Fitting a nanobody to a Streptomyces ricin domain

A histidine sits in a surface loop of this target, a RICIN domain-containing protein from an unclassified Streptomyces. Its ring can both donate and accept hydrogen bonds, and nearby lie acidic side chains, arginines and a leucine. The binder was a nanobody of 122 residues. All structures and outcomes here are a model's predictions, plausible but never measured.

Target sequence, possibly one domain of the protein: MGTKRCLAVPNDSTANGTQLFQWTCSNGTEQLWRLENVAGGNGDRYIVRNSNSQKCLAMPGASVEDGVQAIQWACSGDDEQVWIHDSIGRVRNLHSGKCLVVPSGSTTIGTRVIQWPCTTGDEQKWTW

Starting nanobody: QVQLVESGGGSAQPGGSLRLSCAVSGSTDNVSAMGWFRQAPGKQRELVARIYKRIGEINYADSVKGRFTISRDNGWNTVYLQSNSLKPEDSAVYYCNVKAYSTSLFRSEDYWGQGTQVTVSS

Predicted complex (target, then binder):
Amino acid sequence: MGTKRCLAVPNDSTANGTQLFQWTCSNGTEQLWRLENVAGGNGDRYIVRNSNSQKCLAMPGASVEDGVQAIQWACSGDDEQVWIHDSIGRVRNLHSGKCLVVPSGSTTIGTRVIQWPCTTGDEQKWTW
Amino acid sequence: QVQLVESGGGSAQPGGSLRLSCAVSGSTDNVSAMGWFRQAPGKQRELVARIYKRIGEINYADSVKGRFTISRDNGWNTVYLQSNSLKPEDSAVYYCNVKAYSTSLFRSEDYWGQGTQVTVSS
């Protein structure tokens, strides 16, 4: 995938509930995310841990609604923090069934990263 | 919070079948997955089958694949386990399980029924 924008935690925040944005890729640890395998699937399930805060990619309140912005939260291993990274690069929330996306394929720095019904669009494809 | 009541347990002969049901009451909006676990005397509780509500994925323990089928009604108010080709090794207390997000604890929790005994003659 040719996208050169990164999922980022603003202002090096370590707080639970900090909302996530699309940002210019850097070597900053607030944009470095580790995929850690978890049991229960075909090896495609992960928690996604931020290298700066050590918190996990999550949906606030385990929301299942379209357009809700992703956050970081203390890692629990719960289904709303478990993501499926599929063969075409989508990152799908185990709880909501929705994909992590950049709205309307925006390349604008500071664009909110949200969950949305899964499609095959490039705005839903992520690489590591 | 959700409440769970199992039914359908009992005795069977080897090769027989039982259909377990779990009535789920309360709000299911925060439910992520429903399933069945079992615990035989002297053993740890083990996953038998689980279905994830929104992605639709079903997972079975290897020991029951091809013999047991998990299903549910359209409203997610009842989850079933059709248990075919029963073996004495399937004898256990079977527990209905729901995994759901708790807003008061800010985390997912497992909810359990009281269990229903399944006994397969040796």

Residues are numbered sequentially along each chain, without an antibody scheme. A script edited the template, meaning the best nanobody so far, and each mutant was compared with that template.

S32A + A33P was predicted to weaken affinity. In the template's CDR1, Ser32 hydrogen-bonded to and nestled against the target's Asp79 and His95, while Ala33 made no lasting contact. The mutant had no reliable docking position. Alanine lacks the hydroxyl and proline constrains the backbone, so either could have been responsible.

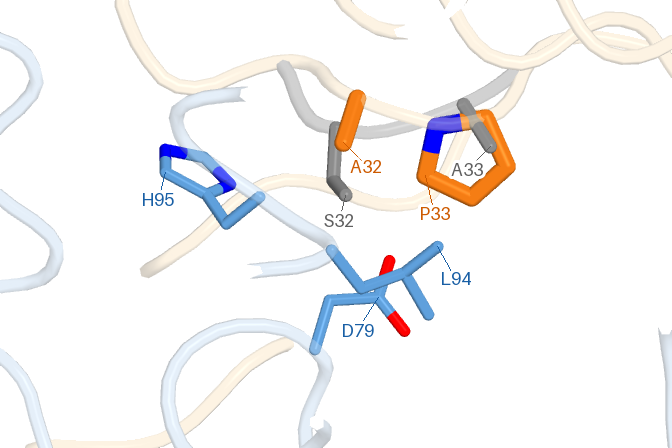
S32A + A33P beside target Asp79, Leu94 and His95, with old side chains gray, new ones orange and target residues blue. In every panel, a dashed line is a polar contact in that particular model; the text counts only contacts that most of the models share.

The S32T + S108R mutant lost predicted affinity and could not be placed with confidence. Threonine kept a hydroxyl at 32 but added a methyl, perhaps crowding it. In CDR3, a long arginine replaced Ser108, which had rested on the target's Asp78 and bonded to it through the backbone.

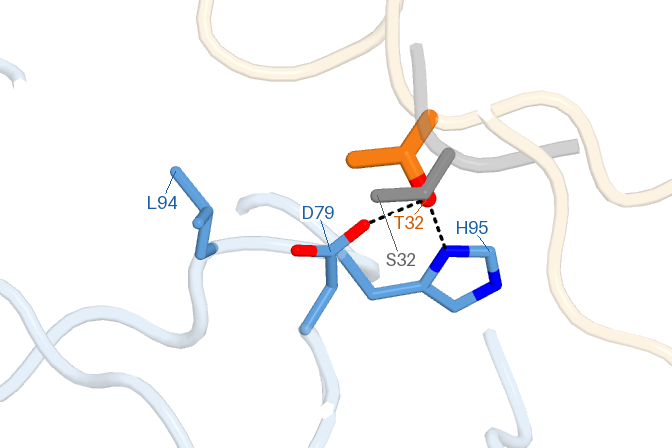
S32T near target Asp79, Leu94 and His95.

Grafting S32Y + Y52N onto the template loosened its modelled grip. Tyr52, in CDR2, had hydrogen-bonded to the target's Arg45 and lain against both it and Leu94. No clear binding mode remained, plausibly because asparagine was too short at 52 or tyrosine too large at 32.

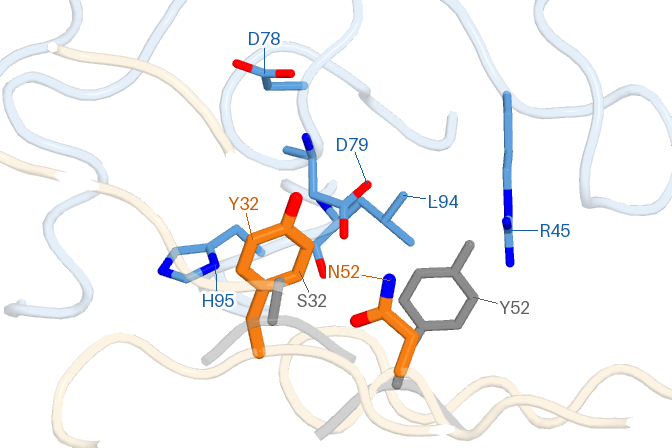
S32Y + Y52N laid onto the template's pose, near target Arg45, Asp79, Leu94 and His95.

E57Q + R107K left predicted affinity about as it was. The binder's Glu57 had formed a salt bridge with the target's Arg45, whereas glutamine hydrogen-bonded to Arg45 and Asp44, suggesting the charge was dispensable. Lys107, like the arginine before it, only grazed target Asp78. Binder Ile55 picked up target Ile84, and Ser32 stopped packing against His95. The template stayed.

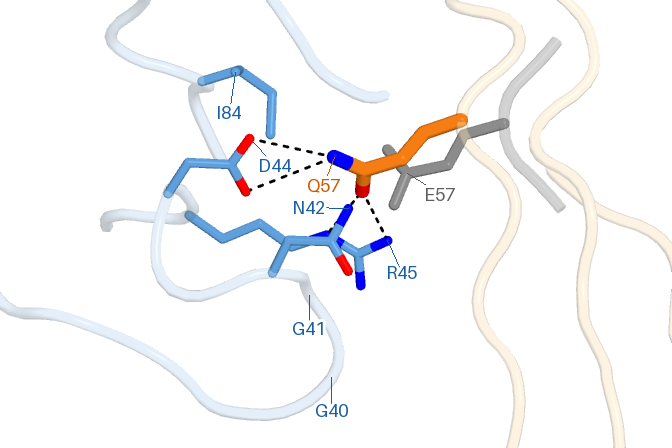
E57Q beside target Asp44, Arg45 and Ile84.

The A33G + R54Y mutant was expected to bind less well and had no settled position. The binder's Arg54 had stretched across the target's Val64, His95 and Ser96 and bonded to the His95 backbone. A rigid ring may have missed that bond, or glycine may have made CDR1 too flexible.

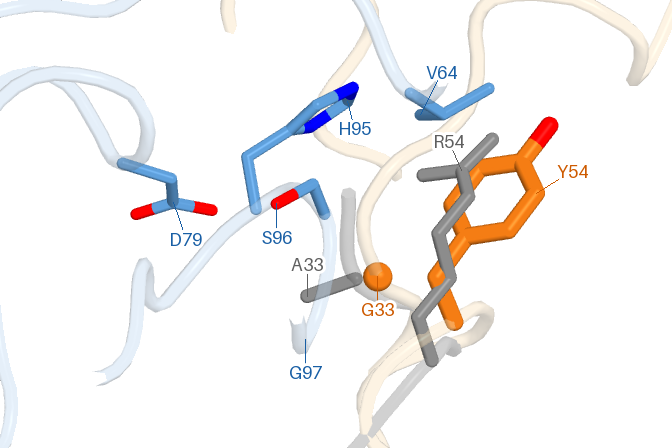
R54Y + A33G near target Val64, Asp79, His95 and Ser96.

Adding Y52I + S108L loosened the predicted hold, leaving the docking uncertain. Isoleucine could not supply Tyr52's hydrogen bond to the target's Arg45. Leucine's effect beside target Asp78 could not be separated from that loss.

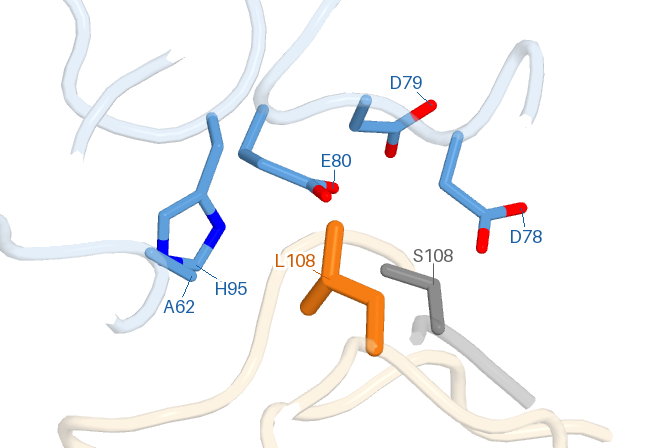
S108L near target Asp78, Asp79, Glu80 and His95.

Y52Q + S108K also weakened computed affinity, and no dependable complex emerged. Glutamine can hydrogen-bond but offers no ring to the target's Arg45 and Leu94. Any attraction between Lys108 and the acidic patch around target Asp78 was apparently not enough.

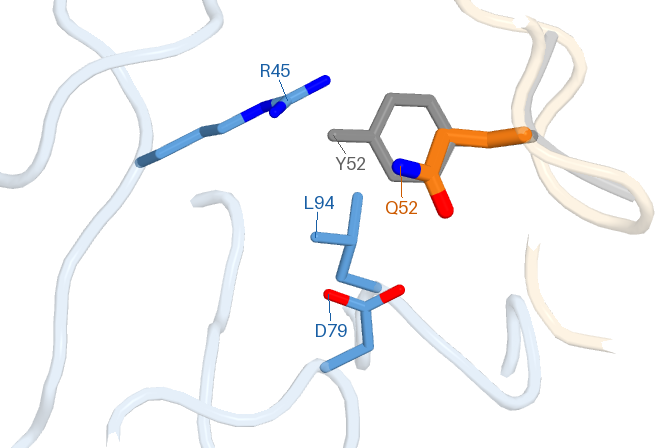
Y52Q near target Arg45, Asp79 and Leu94.

The A33E + E57N mutant lost affinity in the model and found no convincing fit. Asn57 gave up the salt bridge to the target's Arg45, though glutamine had done so without evident harm. Asparagine's shorter reach, or the new charge at 33, may have made the difference.

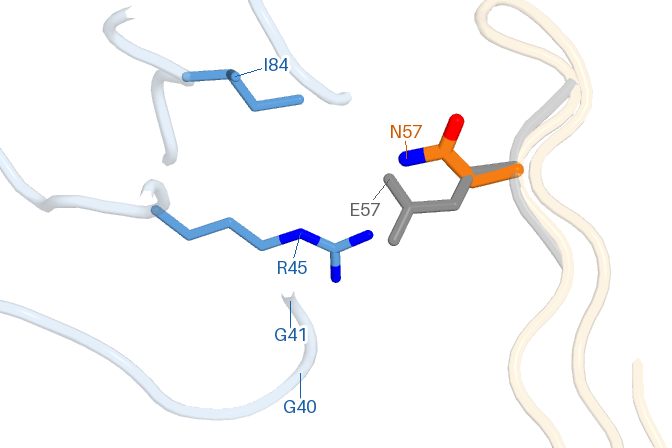
E57N laid onto the template's pose, near target Gly40, Gly41, Arg45 and Ile84.

Grafting on S32H + Y52D + N59Y loosened the predicted grip. The binder's Asn59 had only brushed the target's Gly40 and Arg45, but the other edits removed established partners of Asp79, His95, Arg45 and Leu94. Even with an aspartate available to pair with Arg45, the placement was unreliable.

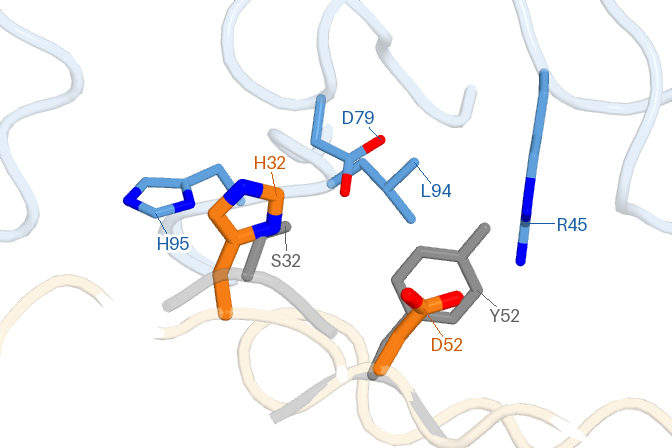
S32H + Y52D laid onto the template's pose, near target Arg45, Asp79, Leu94 and His95.

N30W + Y52D + S108G was predicted to weaken binding, with no trustworthy orientation. A bulky tryptophan replaced Asn30, which had just skimmed the target's His95. The binder also lost its ring at 52 and its side chain against target Asp78, so no single cause stood out.

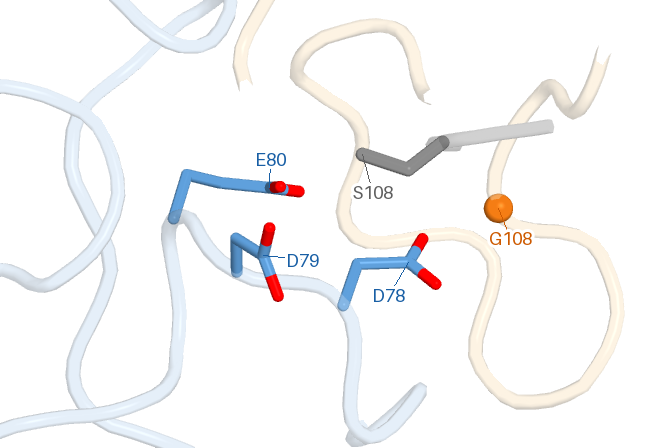
S108G laid onto the template's pose, beside target Asp78, Asp79 and Glu80.

The S32L + A33V mutant lost predicted affinity and did not dock consistently. Leucine could not replace Ser32's hydrogen bonds to the target's Asp79 and His95, and valine added bulk next door. A small polar residue probably suited this spot better.

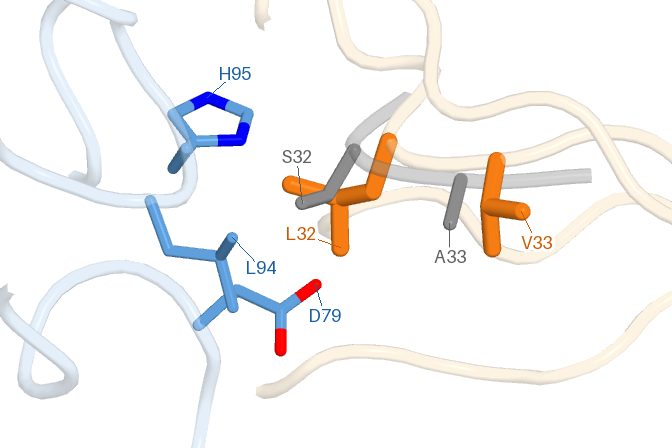
S32L + A33V near target Asp79, Leu94 and His95.

Grafting S108I + E109Q onto the template improved its modelled grip. Where serine had reached only the target's Asp78, Ile108 spread across Ala62, Asp78, Asp79, Glu80 and His95, though without the backbone bond. Binder Arg107 gained a salt bridge to Asp78, while Tyr101 lost touch with Glu80. Gln109 made no steady contact, like the glutamate before it, but removing a negative charge near an acidic patch may have helped alongside the wider packing. This became the template.

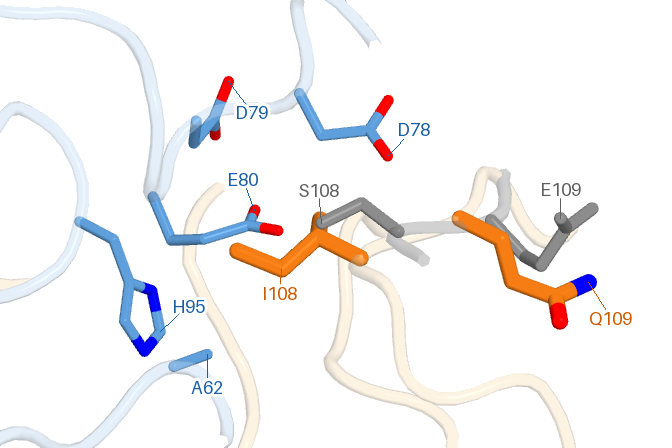
S108I + E109Q near target Ala62, Asp78, Asp79, Glu80 and His95.

R54N + I55W + F106H improved predicted affinity. Ile55 had touched the target's Arg92 and Leu94, and tryptophan extended that cover to Ile84, Ser96 and Gly97 while bonding to the Leu94 backbone. A broad ring with a hydrogen-bond donor seemed well matched to this mixed surface. Asn54 kept the bond to the target's His95 backbone and the contact with Ser96, but no longer packed against Val64 or His95. His106 met target Trp73, where phenylalanine had held no contact.

Elsewhere, binder Asn59 bonded to Arg45, which lost Glu57's salt bridge and Tyr52's packing. Binder Arg107 reached target Ser76, and Ile108 left Ala62 but restored the backbone bond to Asp78. All three edits were carried forward and shared the credit.

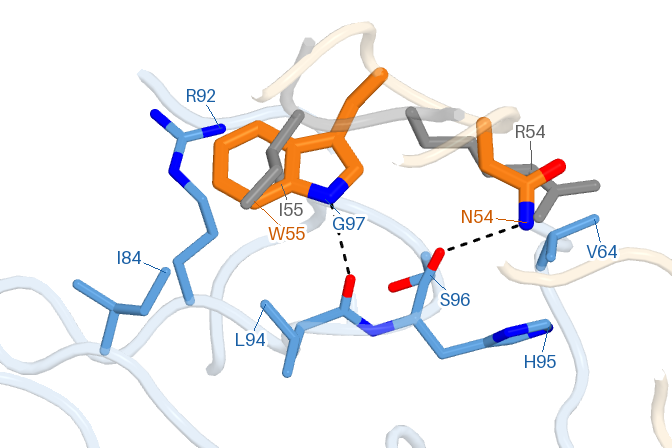
I55W + R54N against target Ile84, Arg92, Leu94, His95, Ser96 and Gly97.

The T28I + S104L mutant gained predicted affinity and became the template. Neither position held on to the target before or after. The binder's Asn30 acquired a hydrogen bond to the backbone of target Ala62, hinting at a shift in CDR1, but the edited residues' contacts did not explain the gain.

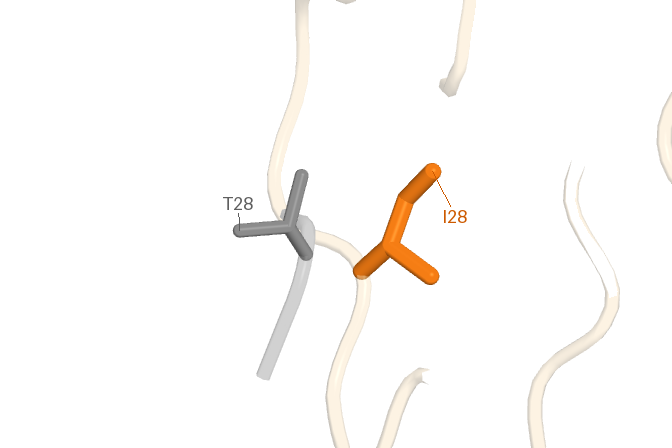
T28I, with no target residue close enough to draw.

Adding N30D + Y52L greatly loosened the computed grip, and the docking became uncertain. By now Asn30 bonded to the target's His95 and the backbone of Gly61 and Ala62. Aspartate lacks the amide's donor group, and leucine lacks the hydroxyl Tyr52 could offer target Arg45, so both edits plausibly cost hydrogen bonds.

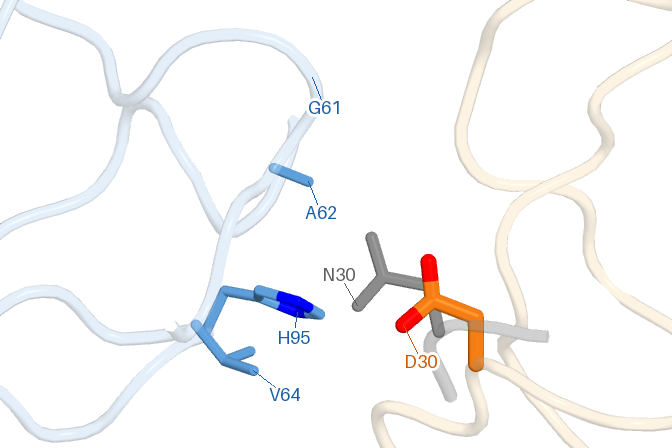
N30D laid onto the template's pose, near target Gly61, Ala62 and His95.

Y52V + K99R + I108Y sharply weakened predicted affinity, leaving no credible placement. Valine removed Tyr52's bond to the target's Arg45. Arginine kept the charge of Lys99, which had formed a salt bridge with target Asp79, but changed its shape. Tyrosine may have been too bulky where Ile108 had met target Asp78.

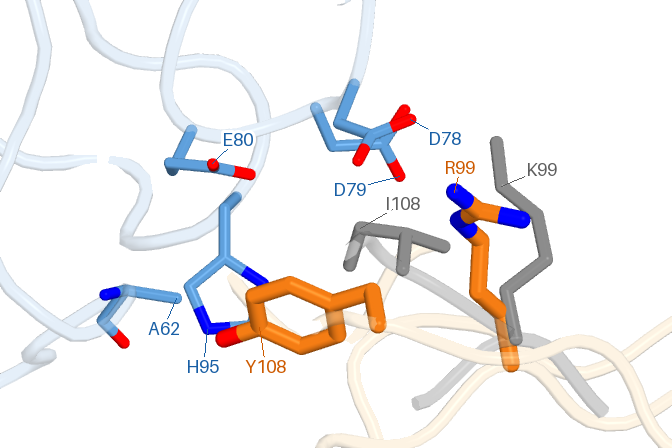
I108Y + K99R laid onto the template's pose, near target Asp78, Asp79, Glu80 and His95.

The W55D + N59W mutant lost much of its predicted affinity and had no well-defined position. Aspartate might have paired with the target's Arg92, but could not match tryptophan's coverage of Ile84 and Gly97 or its bond to the Leu94 backbone. Trp59 also replaced the asparagine that had bonded to target Arg45.

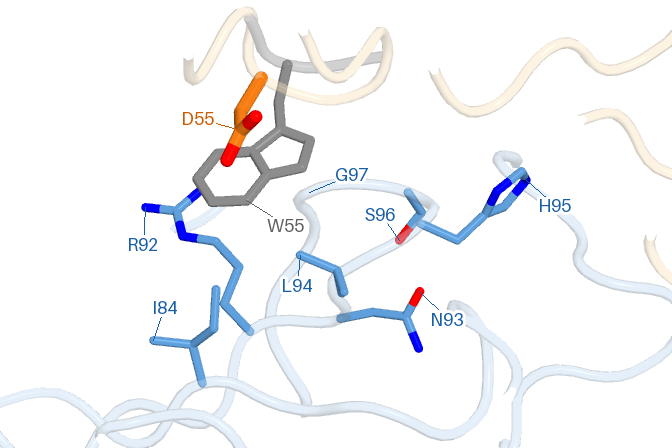
W55D laid onto the template's pose, near target Ile84, Arg92, Leu94 and Gly97.

Grafting on K53P + S102N improved the modelled grip, and both edits were kept. Neither position had a steady target contact in either version, though binder Trp55 regained its packing against target Ser96, and Ile108 against Asp79. Proline may have steadied CDR2, but the contacts alone did not settle the reason.

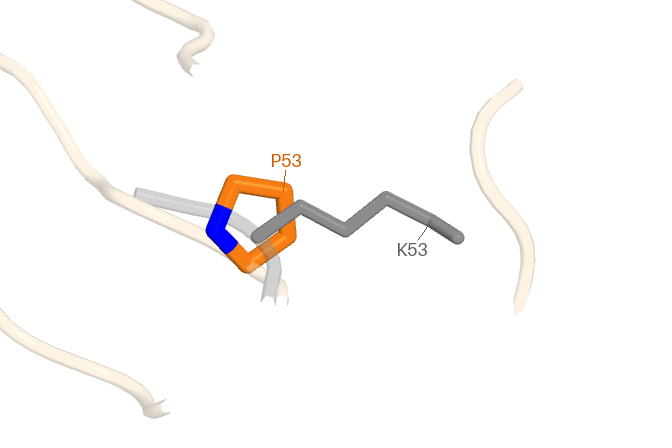
K53P, with no target residue near enough to draw.

That mutant was the best overall, with a confidently modelled interface and predicted binding far better than the start. It carried T28I + K53P + R54N + I55W + S102N + S104L + F106H + S108I + E109Q.

Its sequence: QVQLVESGGGSAQPGGSLRLSCAVSGSIDNVSAMGWFRQAPGKQRELVARIYPNWGEINYADSVKGRFTISRDNGWNTVYLQSNSLKPEDSAVYYCNVKAYNTLLHRIQDYWGQGTQVTVSS

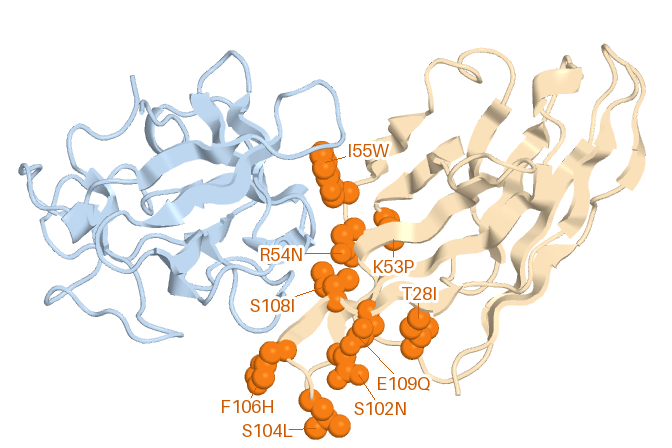
The final complex, with the target pale blue, the binder pale orange and changed side chains as orange spheres.

The predictions favor surrounding the target's His95 with small polar groups: Ser32, which also bonds to Asp79, Asn30, which also reaches the Gly61 and Ala62 backbone, and Asn54 at the histidine's backbone. They favor a broad tryptophan at 55 over target Ile84, Arg92, Ser96 and Gly97, and Tyr52 and Asn59 as hydrogen-bond partners for Arg45, where a salt bridge appeared optional. On the acidic patch, they favor positive Lys99 and Arg107 opposite Asp79 and Asp78, with a compact, nonpolar Ile108 against both. Binder Tyr101 and His106 add ring contacts, the former with target Gly61 and Ala62 and the latter with Trp73.

The predictions argue against replacing Ser32 or Tyr52, since every mutant that did so fared worse. The same held, over fewer attempts, for Ala33, Asn30 and Asn59, and for trading Trp55 for a small acid. Because edits always came in groups, these are preferences for combinations, and no single residue's contribution was isolated.